The target is a BadM/Rrf2 family transcriptional regulator from Stappiaceae.

Target sequence: MRLTERTDIAVRILIFLSLLKGQKVSIDQLSEQYIGHRAQIVAAVQQLRKAGMIGSTPGRNGGIWIEKDPSEISVAEIVRMFETDFAMTTCMNHNDDCALIGSCRLPRLLNEALQRFFEPLEAATIADLIVPNAMRIIHENREGAERLEAFNHGQS

Starting minibinder sequence: SREAFNAHILKVIAMLKELAEQHKDNKDVQKGIKDMIKILEKAIKDGDSSKEIVKNAKGVVKKVSDPESKGVVTNIHLIVIAMNFNHDQNQ

The predicted pose of the binder on its target:
């Protein structure tokens, strides 16, 4: 079983926009920064916007930004949004009382396995995927200048 | 200014060194982090542009094949991109 590239690009977009703390970014800027091909970015943005995770303005001067707090976006949410083939058998796409098997044991076992696959993803958020302190370091200006002086004195 | 940008680069380098310690048992992650640090140190020394830094950082991501290692290195690449983007916006 393999997650699609769409899921990976969606997670990358959310991490990147979270790092920018709500700054507006154009889709062209995302494409130029190697986050993904334009068509893949557009597709992911449409679904993330529909889910309320990012905001957008249309048009040539339009852009996107993080709308939902990344600590409130579970990784499982993203996987479910972009992965439609998690039914392991035809019976998992039907109700729990699949007549084709004659008993419900196999579909129930597979459903339990799928639930266990999602458990760690439910506990993880987009914020958890960001390196600690990265957002603070990226947006720090005054403290950065003071540290450069200290580093220059101590570097050899 | 370039001086402020170099200060941000040094902070990212310090963060990457700390991250490397957290992954000391994974040789592929260690190599990816060290290669990213080298790119950033070169950028300070040579005055590399934001575009050069991002391009060189993508080269490190391409070299990593292990899925866990690729995830960590890709996350670092996104941080480098965000740092450069924020710098270019605040010129």
């Amino acid at each position: 079983m393999r997650l699609t590239e769409r899921t990976d690009i969606a997670v990358r977009i959310l991490i990147f926009l979270s790092l920018l703390k709500g700054q507006k970014v154009s889709i062209d800027q995302l494409s130029e920064q190697y986050i993904g091909h334009r068509a893949q970015i557009v597709a992911a943005v449409q679904q993330l916007r529909k889910a309320g995770m990012i905001g957008s303005t249309p048009g040539r001067n339009g852009g996107i930004w993080i709308e939902k707090d990344p600590s409130e976006i579970s990784v499982a949410e993203i996987v479910r949004m972009f992965e439609t083939d998690f039914a392991m058998t035809t019976c998992m796409n039907h109700n729990d009382d699949c007549a084709l098997i004659g008993s419900c044991r196999l579909p129930r076992l597979l459903n339990e396995a799928l639930q266990r696959f999602f458990e760690p993803l439910e506990a993880a958020t987009i914020a958890d995927l960001i390196v600690p302190n990265a957002m603070r370091i990226i947006h720090e200006n005054r403290e950065g200048a003071e540290r450069l002086e200290a580093f220059n004195h101590g570097q050899s | 200014s370039r001086e402020a940008f170099n200060a941000h680069i040094l902070k990212v380098i310090a963060m990457l060194k700390e991250l490397a310690e957290q992954h000391k048992d994974n040789k592929d992650v260690q190599k990816g982090i060290k290669d990213m640090i080298k790119i950033l140190e070169k950028a300070i020394k040579d005055g590399d542009s934001s575009k050069e830094i991002v391009k060189n950082a993508k080269g490190v991501v391409k070299k990593v094949s292990d899925p866990e290692s690729k995830g960590v290195v890709t996350n670092i690449h996104l941080i480098v991109i965000a740092m450069n983007f924020n710098h270019d916006q605040n010129q």

All structures and binding outcomes described here are computed, not measured.

The first trial makes the substitution I79→R in helix 4 of the starting binder, which serves as the baseline. I79 lies against a nonpolar patch formed by the target's L19, V131, A134 and I138. The variant is far less likely to bind, by the model, and has no reliable placement on the target. Arginine probably brings its charge into a site that offers nothing to replace the water it must shed.

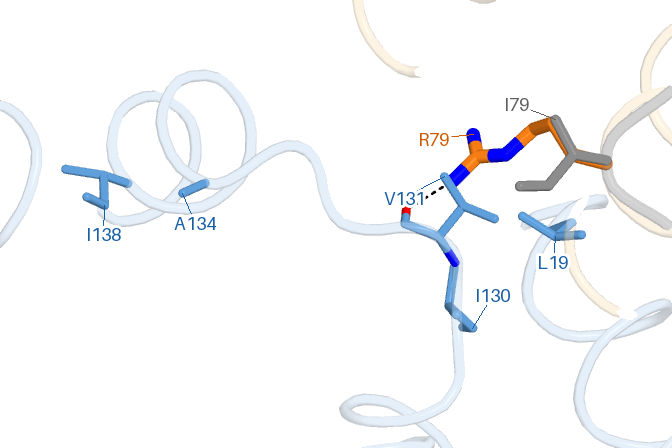
The I79→R site, with the old side chain in gray, the new one in orange, and target residues L19, V131, A134 and I138 in blue. The close-ups each come from a single predicted structure, whose polar contacts are dashed; the discussion ignores those that don't recur across predictions.

One turn along the same helix, A82→Y replaces a methyl group that rests on the target's F16 and L19. The result is a large predicted loss. No dependable complex emerges, so the reason must be inferred from the baseline: where an alanine touches the target, the backbones are usually close, and a phenol ring may have no room between them.

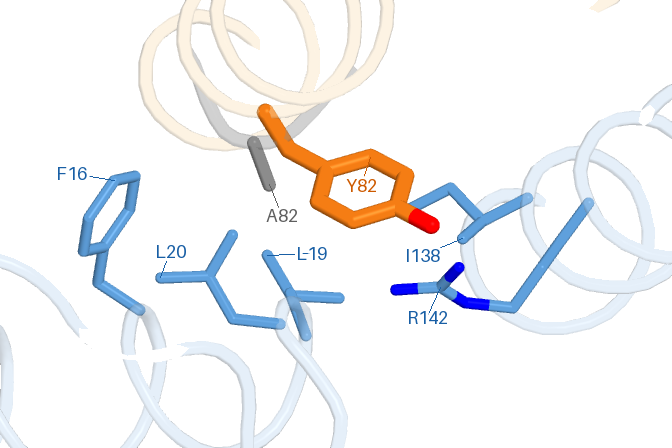
Binder substitution A82→Y beside target residues F16, L19, L20, I138 and R142.

A82→Q puts a flexible, polar side chain in place of the same alanine, over target F16 and L19. This design ranks far lower than the baseline, and its position on the target is uncertain. Glutamine can bend in ways that tyrosine cannot, but it is still much larger than alanine, and its amide is likely a poor match for these hydrocarbon neighbors.

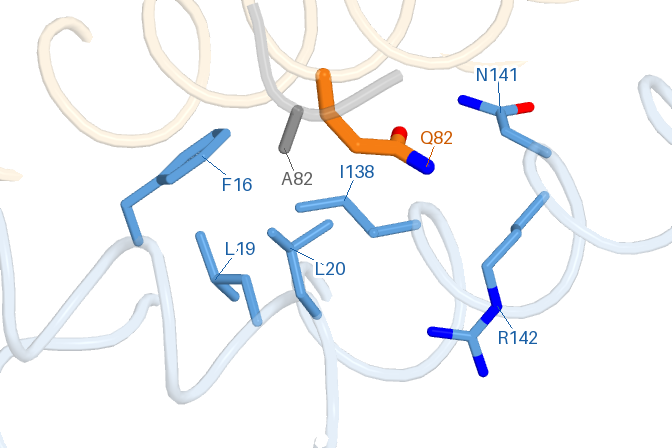
A82→Q, with the target's F16, L19, L20, I138, N141 and R142.

The next trial, I79→Y, offers an aromatic ring to the isoleucine's partners, target L19, V131, A134 and I138. It is expected to reduce affinity sharply, and the model settles on no convincing arrangement. Since tyrosine is neutral, charge alone cannot account for both results at this position. The patch seems to suit a compact, wholly nonpolar side chain.

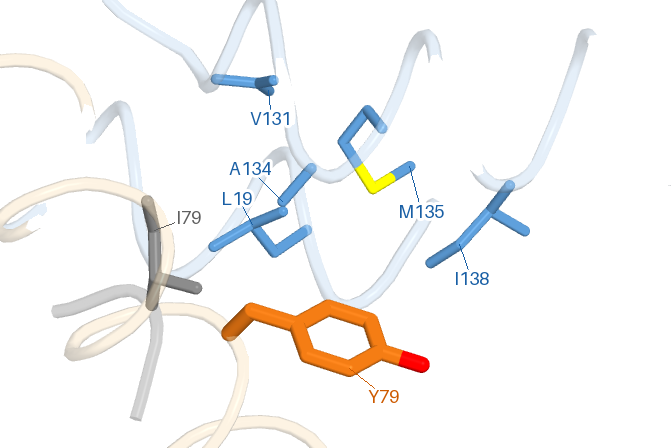
I79→Y among target residues L19, V131, A134, M135 and I138.

L78→I moves a branch point in a helix 4 side chain that contacts the target's R12 and I15. The variant is expected to be a weaker binder. Isoleucine keeps both partners and also reaches target F16, so the contacts alone do not explain the loss. Branching next to the backbone may fit less comfortably, and isoleucine generally favors a helix less than leucine does.

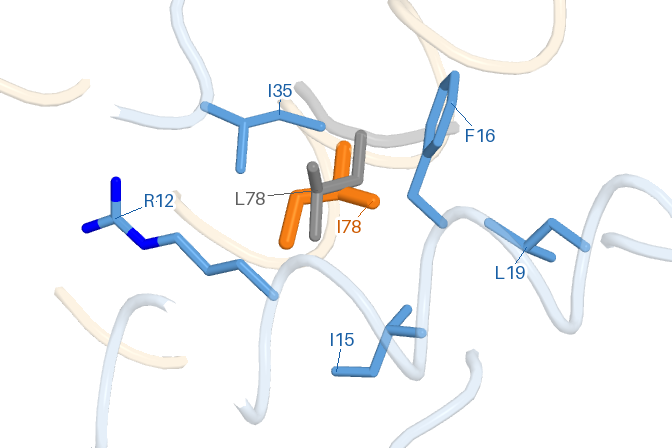
L78→I and the surrounding target residues R12, I15, F16, L19 and I35.

Also in helix 4, N75→Y replaces a small amide that forms a hydrogen bond to the backbone of target L129. The design ranks lower, with no bound geometry clear enough to read contacts from. A backbone partner has little freedom to move, and the much longer tyrosine probably cannot reproduce the bond. The starting design remains the baseline.

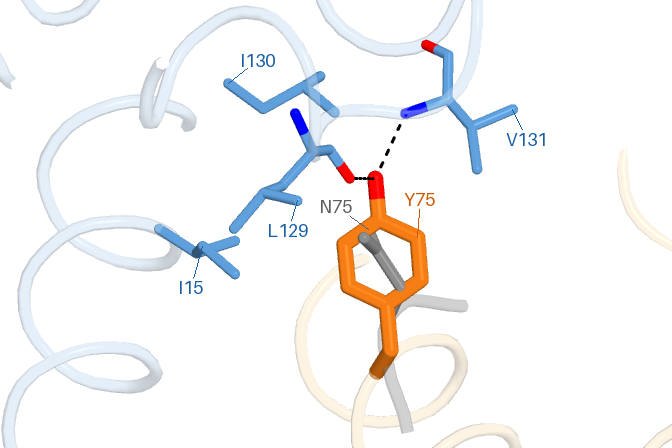
N75→Y near the target's I15, L129, I130 and V131.

Toward the end of helix 4, N86→L exchanges an amide for a hydrocarbon of similar size. The asparagine makes hydrogen bonds to target Q23 and to the backbone of target I138. The substitution brings a large predicted gain. Leucine nestles among the target's L20, Q23, I138 and H139, while binder T74 loses contact with target R12. Burying nonpolar surface here is probably worth more than hydrogen bonds that water could equally supply, and leucine also suits a helix better. This variant becomes the baseline.

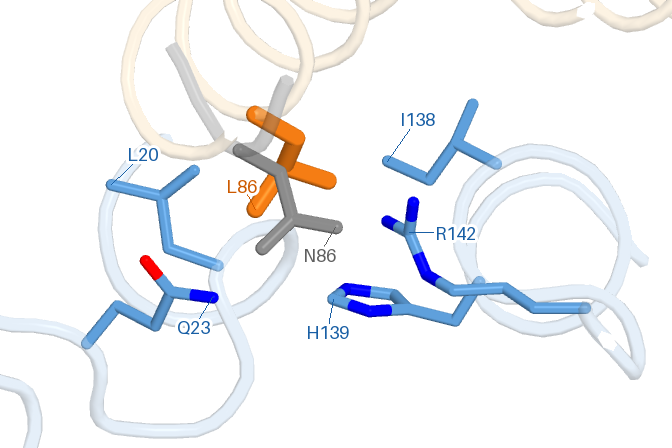
N86→L with target residues L20, Q23, I138, H139 and R142.

With L86 in place in the binder, K11→F alters a helix 1 lysine that lies along target E140 and forms a salt bridge with it. By the model, this variant is less likely to bind. The ring meets target N141 instead, and the binder shifts. Its N75 and I79 gain contact with target V131 and I138, respectively, but its M15 leaves target V131 and A134, and its L86 leaves target I138. The new packing apparently does not repay the lost charge pair and the disturbed fit.

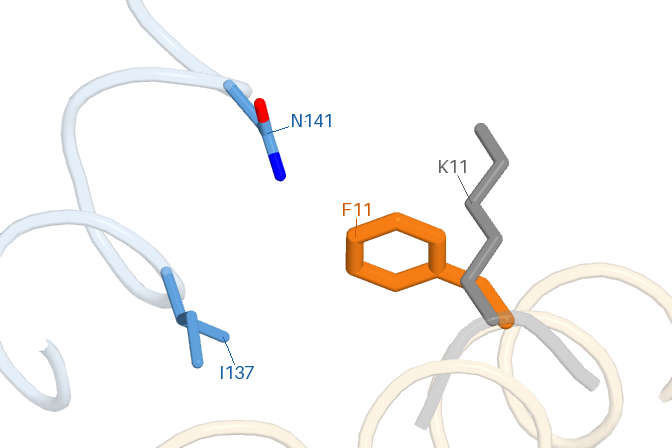
K11→F near target I137 and N141, with the old binder superimposed on the new pose.

F85→D puts a short carboxylate in place of a helix 4 ring that covers the target's F16, L20, V25 and Q29. A much weaker binder is expected, and the model cannot place it with any assurance. Aspartate likely costs twice, by removing a broad packing surface and by setting a charge against largely nonpolar residues.

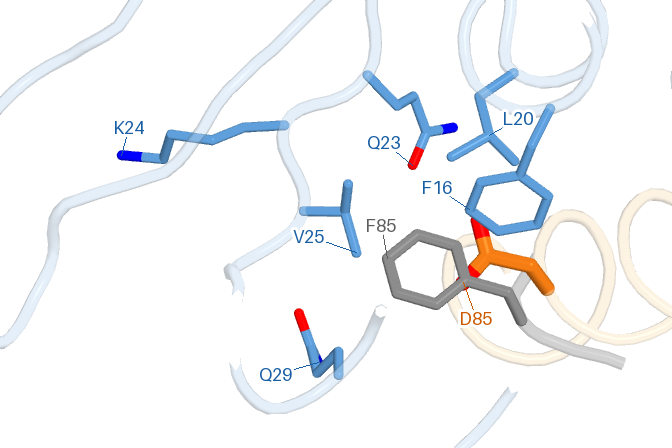
F85→D, with the variant overlaid on the earlier design's pose beside target F16, L20, V25 and Q29.

S1→Y changes the binder's first residue, which sits in a loop and makes no lasting contact with the target. The variant ranks lower than the baseline. Tyrosine finds no steady partner either, so the interface contacts leave this result unexplained.

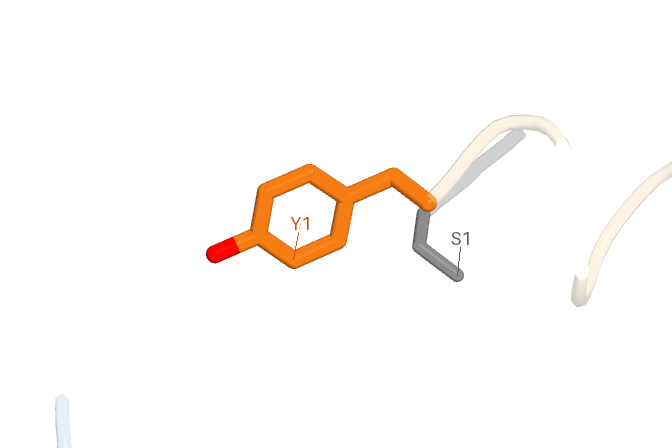
S1→Y, with the old binder superimposed on the new pose and no target residue near enough to draw.

Back in helix 4, A82→F places a purely nonpolar ring where alanine meets target F16 and L19. The predicted loss is large, and no trustworthy complex is obtained. Phenylalanine lacks the polar groups of tyrosine and glutamine yet fares similarly, which points to size as the shared problem. Even a hydrophobic surface can use an extra ring only if there is space for it.

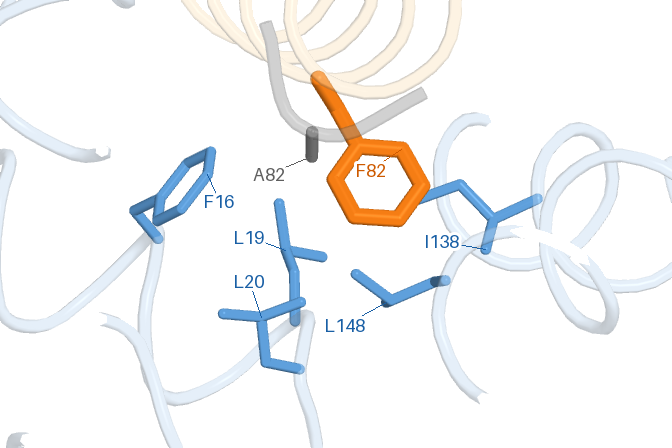
A82→F alongside target residues F16, L19, L20, I138 and L148.

E3→D shortens an acidic side chain in helix 1 that only grazes target E149. The ranking is essentially unchanged, and the baseline is kept. Aspartate has no persistent contact with the target. With the charge preserved and so little interaction to lose, this peripheral change probably matters little to recognition.

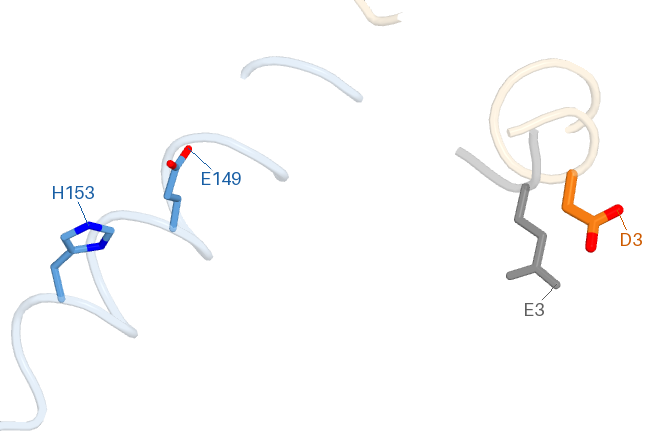
E3→D, shown with the target's E149 and H153.

N75→M introduces a longer, nonpolar side chain in helix 4. In the present baseline, the asparagine just brushes target I15, L129 and V131. The substitution is expected to reduce affinity greatly. Methionine presses against target I15, I130 and V131, and the binder moves. Its I79 gains target I138, but its K11 loses both packing and salt bridge with target E140, and its M15 parts from target V131. Taken with the tyrosine trial, this suggests that extra bulk at position 75 unseats the binder, at a cost to contacts some distance away.

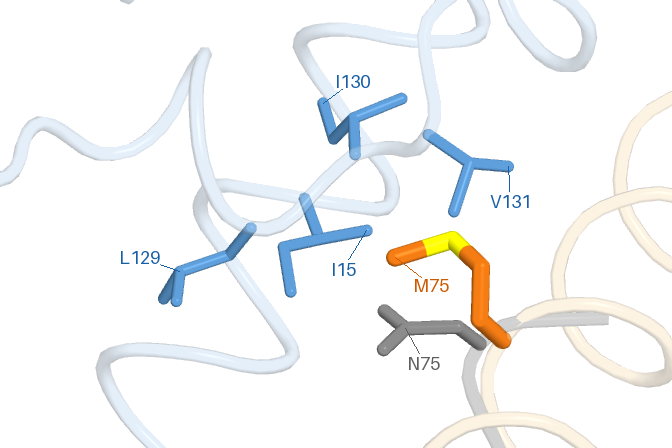
N75→M next to target residues I15, L129, I130 and V131.

I81→G removes a helix 4 side chain that leans on the target's F16 and Q33. The variant is more likely to bind, by the model. Glycine itself hardly reaches those residues, but contacts appear elsewhere: binder K58 forms a hydrogen bond to the backbone of target E32, binder V61 meets target Y34, and binder T74 regains target R12. Binder K11 gives up its packing against target E140, though the salt bridge remains. Glycine usually destabilizes a helix, so a plausible reading is that removing the isoleucine lets neighboring surfaces settle together enough to outweigh that cost. The new baseline carries both G81 and L86.

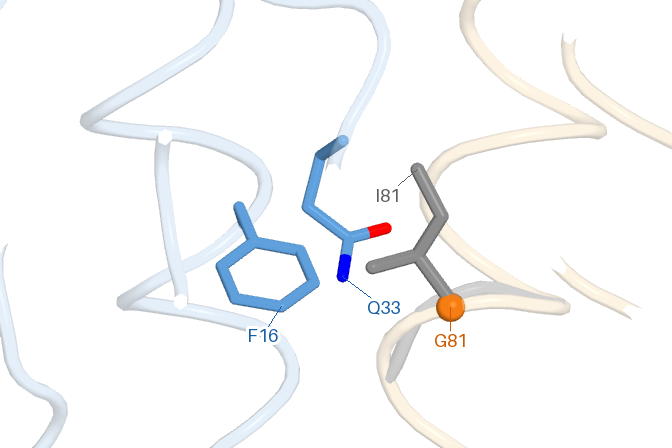
I81→G opposite the target's F16 and Q33.

H23→Y swaps one ring for another at a helix 1 position with no regular partner on the target. Predicted binding stays about the same. Tyrosine also remains clear of the target, and although binder K11 again lies against target E140, that contact brings no evident advantage. The substitution is not carried forward.

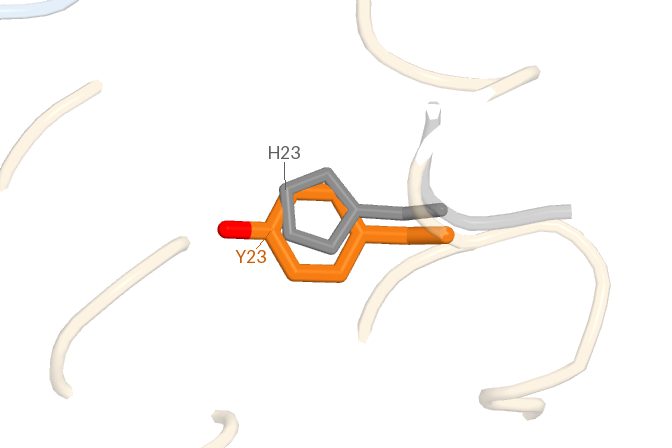
H23→Y on the binder, with no target residue within drawing distance.

In helix 3, K58→R keeps the positive charge of a lysine that bonds to the backbone of target E32 and rests against target Q33 and Y34. The variant ranks about level with the baseline, which is retained. Arginine keeps only the contact with Y34, while binder V61 loses target Y34 and binder H77 loses target Q33. These losses do not show in the outcome, suggesting that this edge of the interface tolerates some rearrangement.

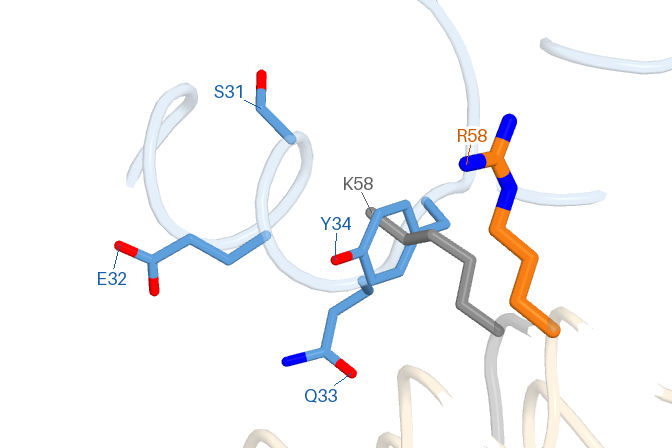
K58→R beside target residues S31, E32, Q33 and Y34.

L86→W enlarges the helix 4 leucine that sits among target L20, Q23, I138 and H139. The design is expected to be a far weaker binder. Tryptophan touches target Q23 and R142 but no longer L20, I138 or H139. Binder F85 picks up target Q23, and binder M83 loses target I138. The indole appears too large for the recess that leucine fills, so the baseline keeps its leucine.

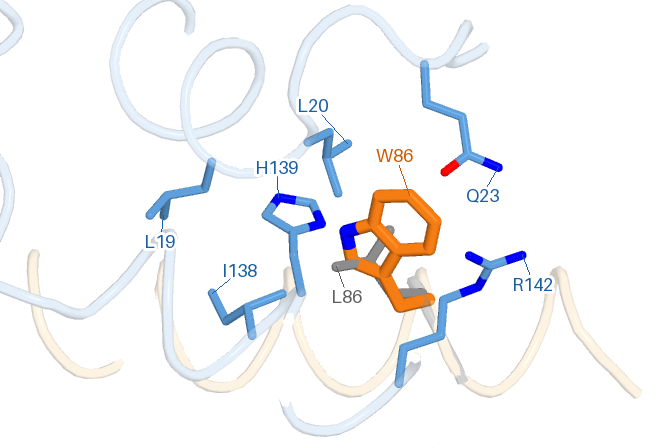
L86→W with the target's L19, L20, Q23, I138, H139 and R142.

The best design overall combines N86→L and I81→G. It ranks far higher than the starting binder, and its interface is predicted with confidence.

Final sequence: SREAFNAHILKVIAMLKELAEQHKDNKDVQKGIKDMIKILEKAIKDGDSSKEIVKNAKGVVKKVSDPESKGVVTNIHLIVGAMNFLHDQNQ

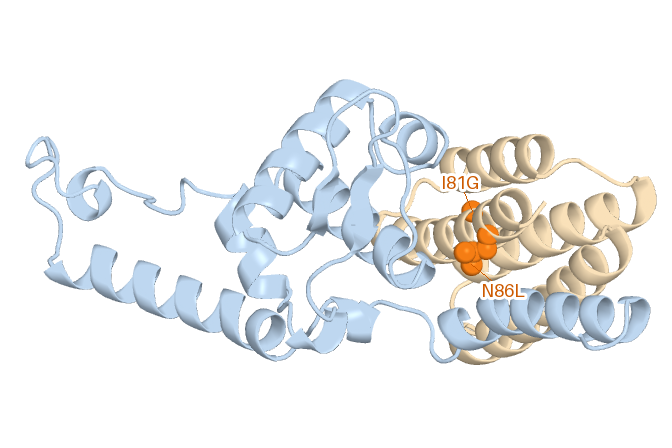
The whole final complex, with the target in pale blue, the binder in pale orange, and the substituted binder positions 81 and 86 as orange spheres.

Against this target, the predictions favor a binder whose helix 4 presents a closely fitted, mostly nonpolar face to the target's I15, F16, L19, L20, V131, A134 and I138. Among the residues tried, that face does best with leucine at 78, isoleucine at 79, a small alanine at 82, phenylalanine at 85 and a medium-sized leucine at 86. Asparagine is preferred at 75, where it can bond to the backbone of target L129. Glycine is preferred to isoleucine at 81, apparently because it lets the binder settle against the target's E32 to Y34 segment.

On the flanks, the predictions favor keeping binder K11 paired with target E140, while binder position 58 accepts either lysine or arginine. They disfavor arginine or tyrosine at 79, aspartate at 85, and added bulk at 75, 82 or 86, even when that bulk is hydrophobic. The substitutions tried at the outlying positions 1, 3 and 23 bring no predicted gain.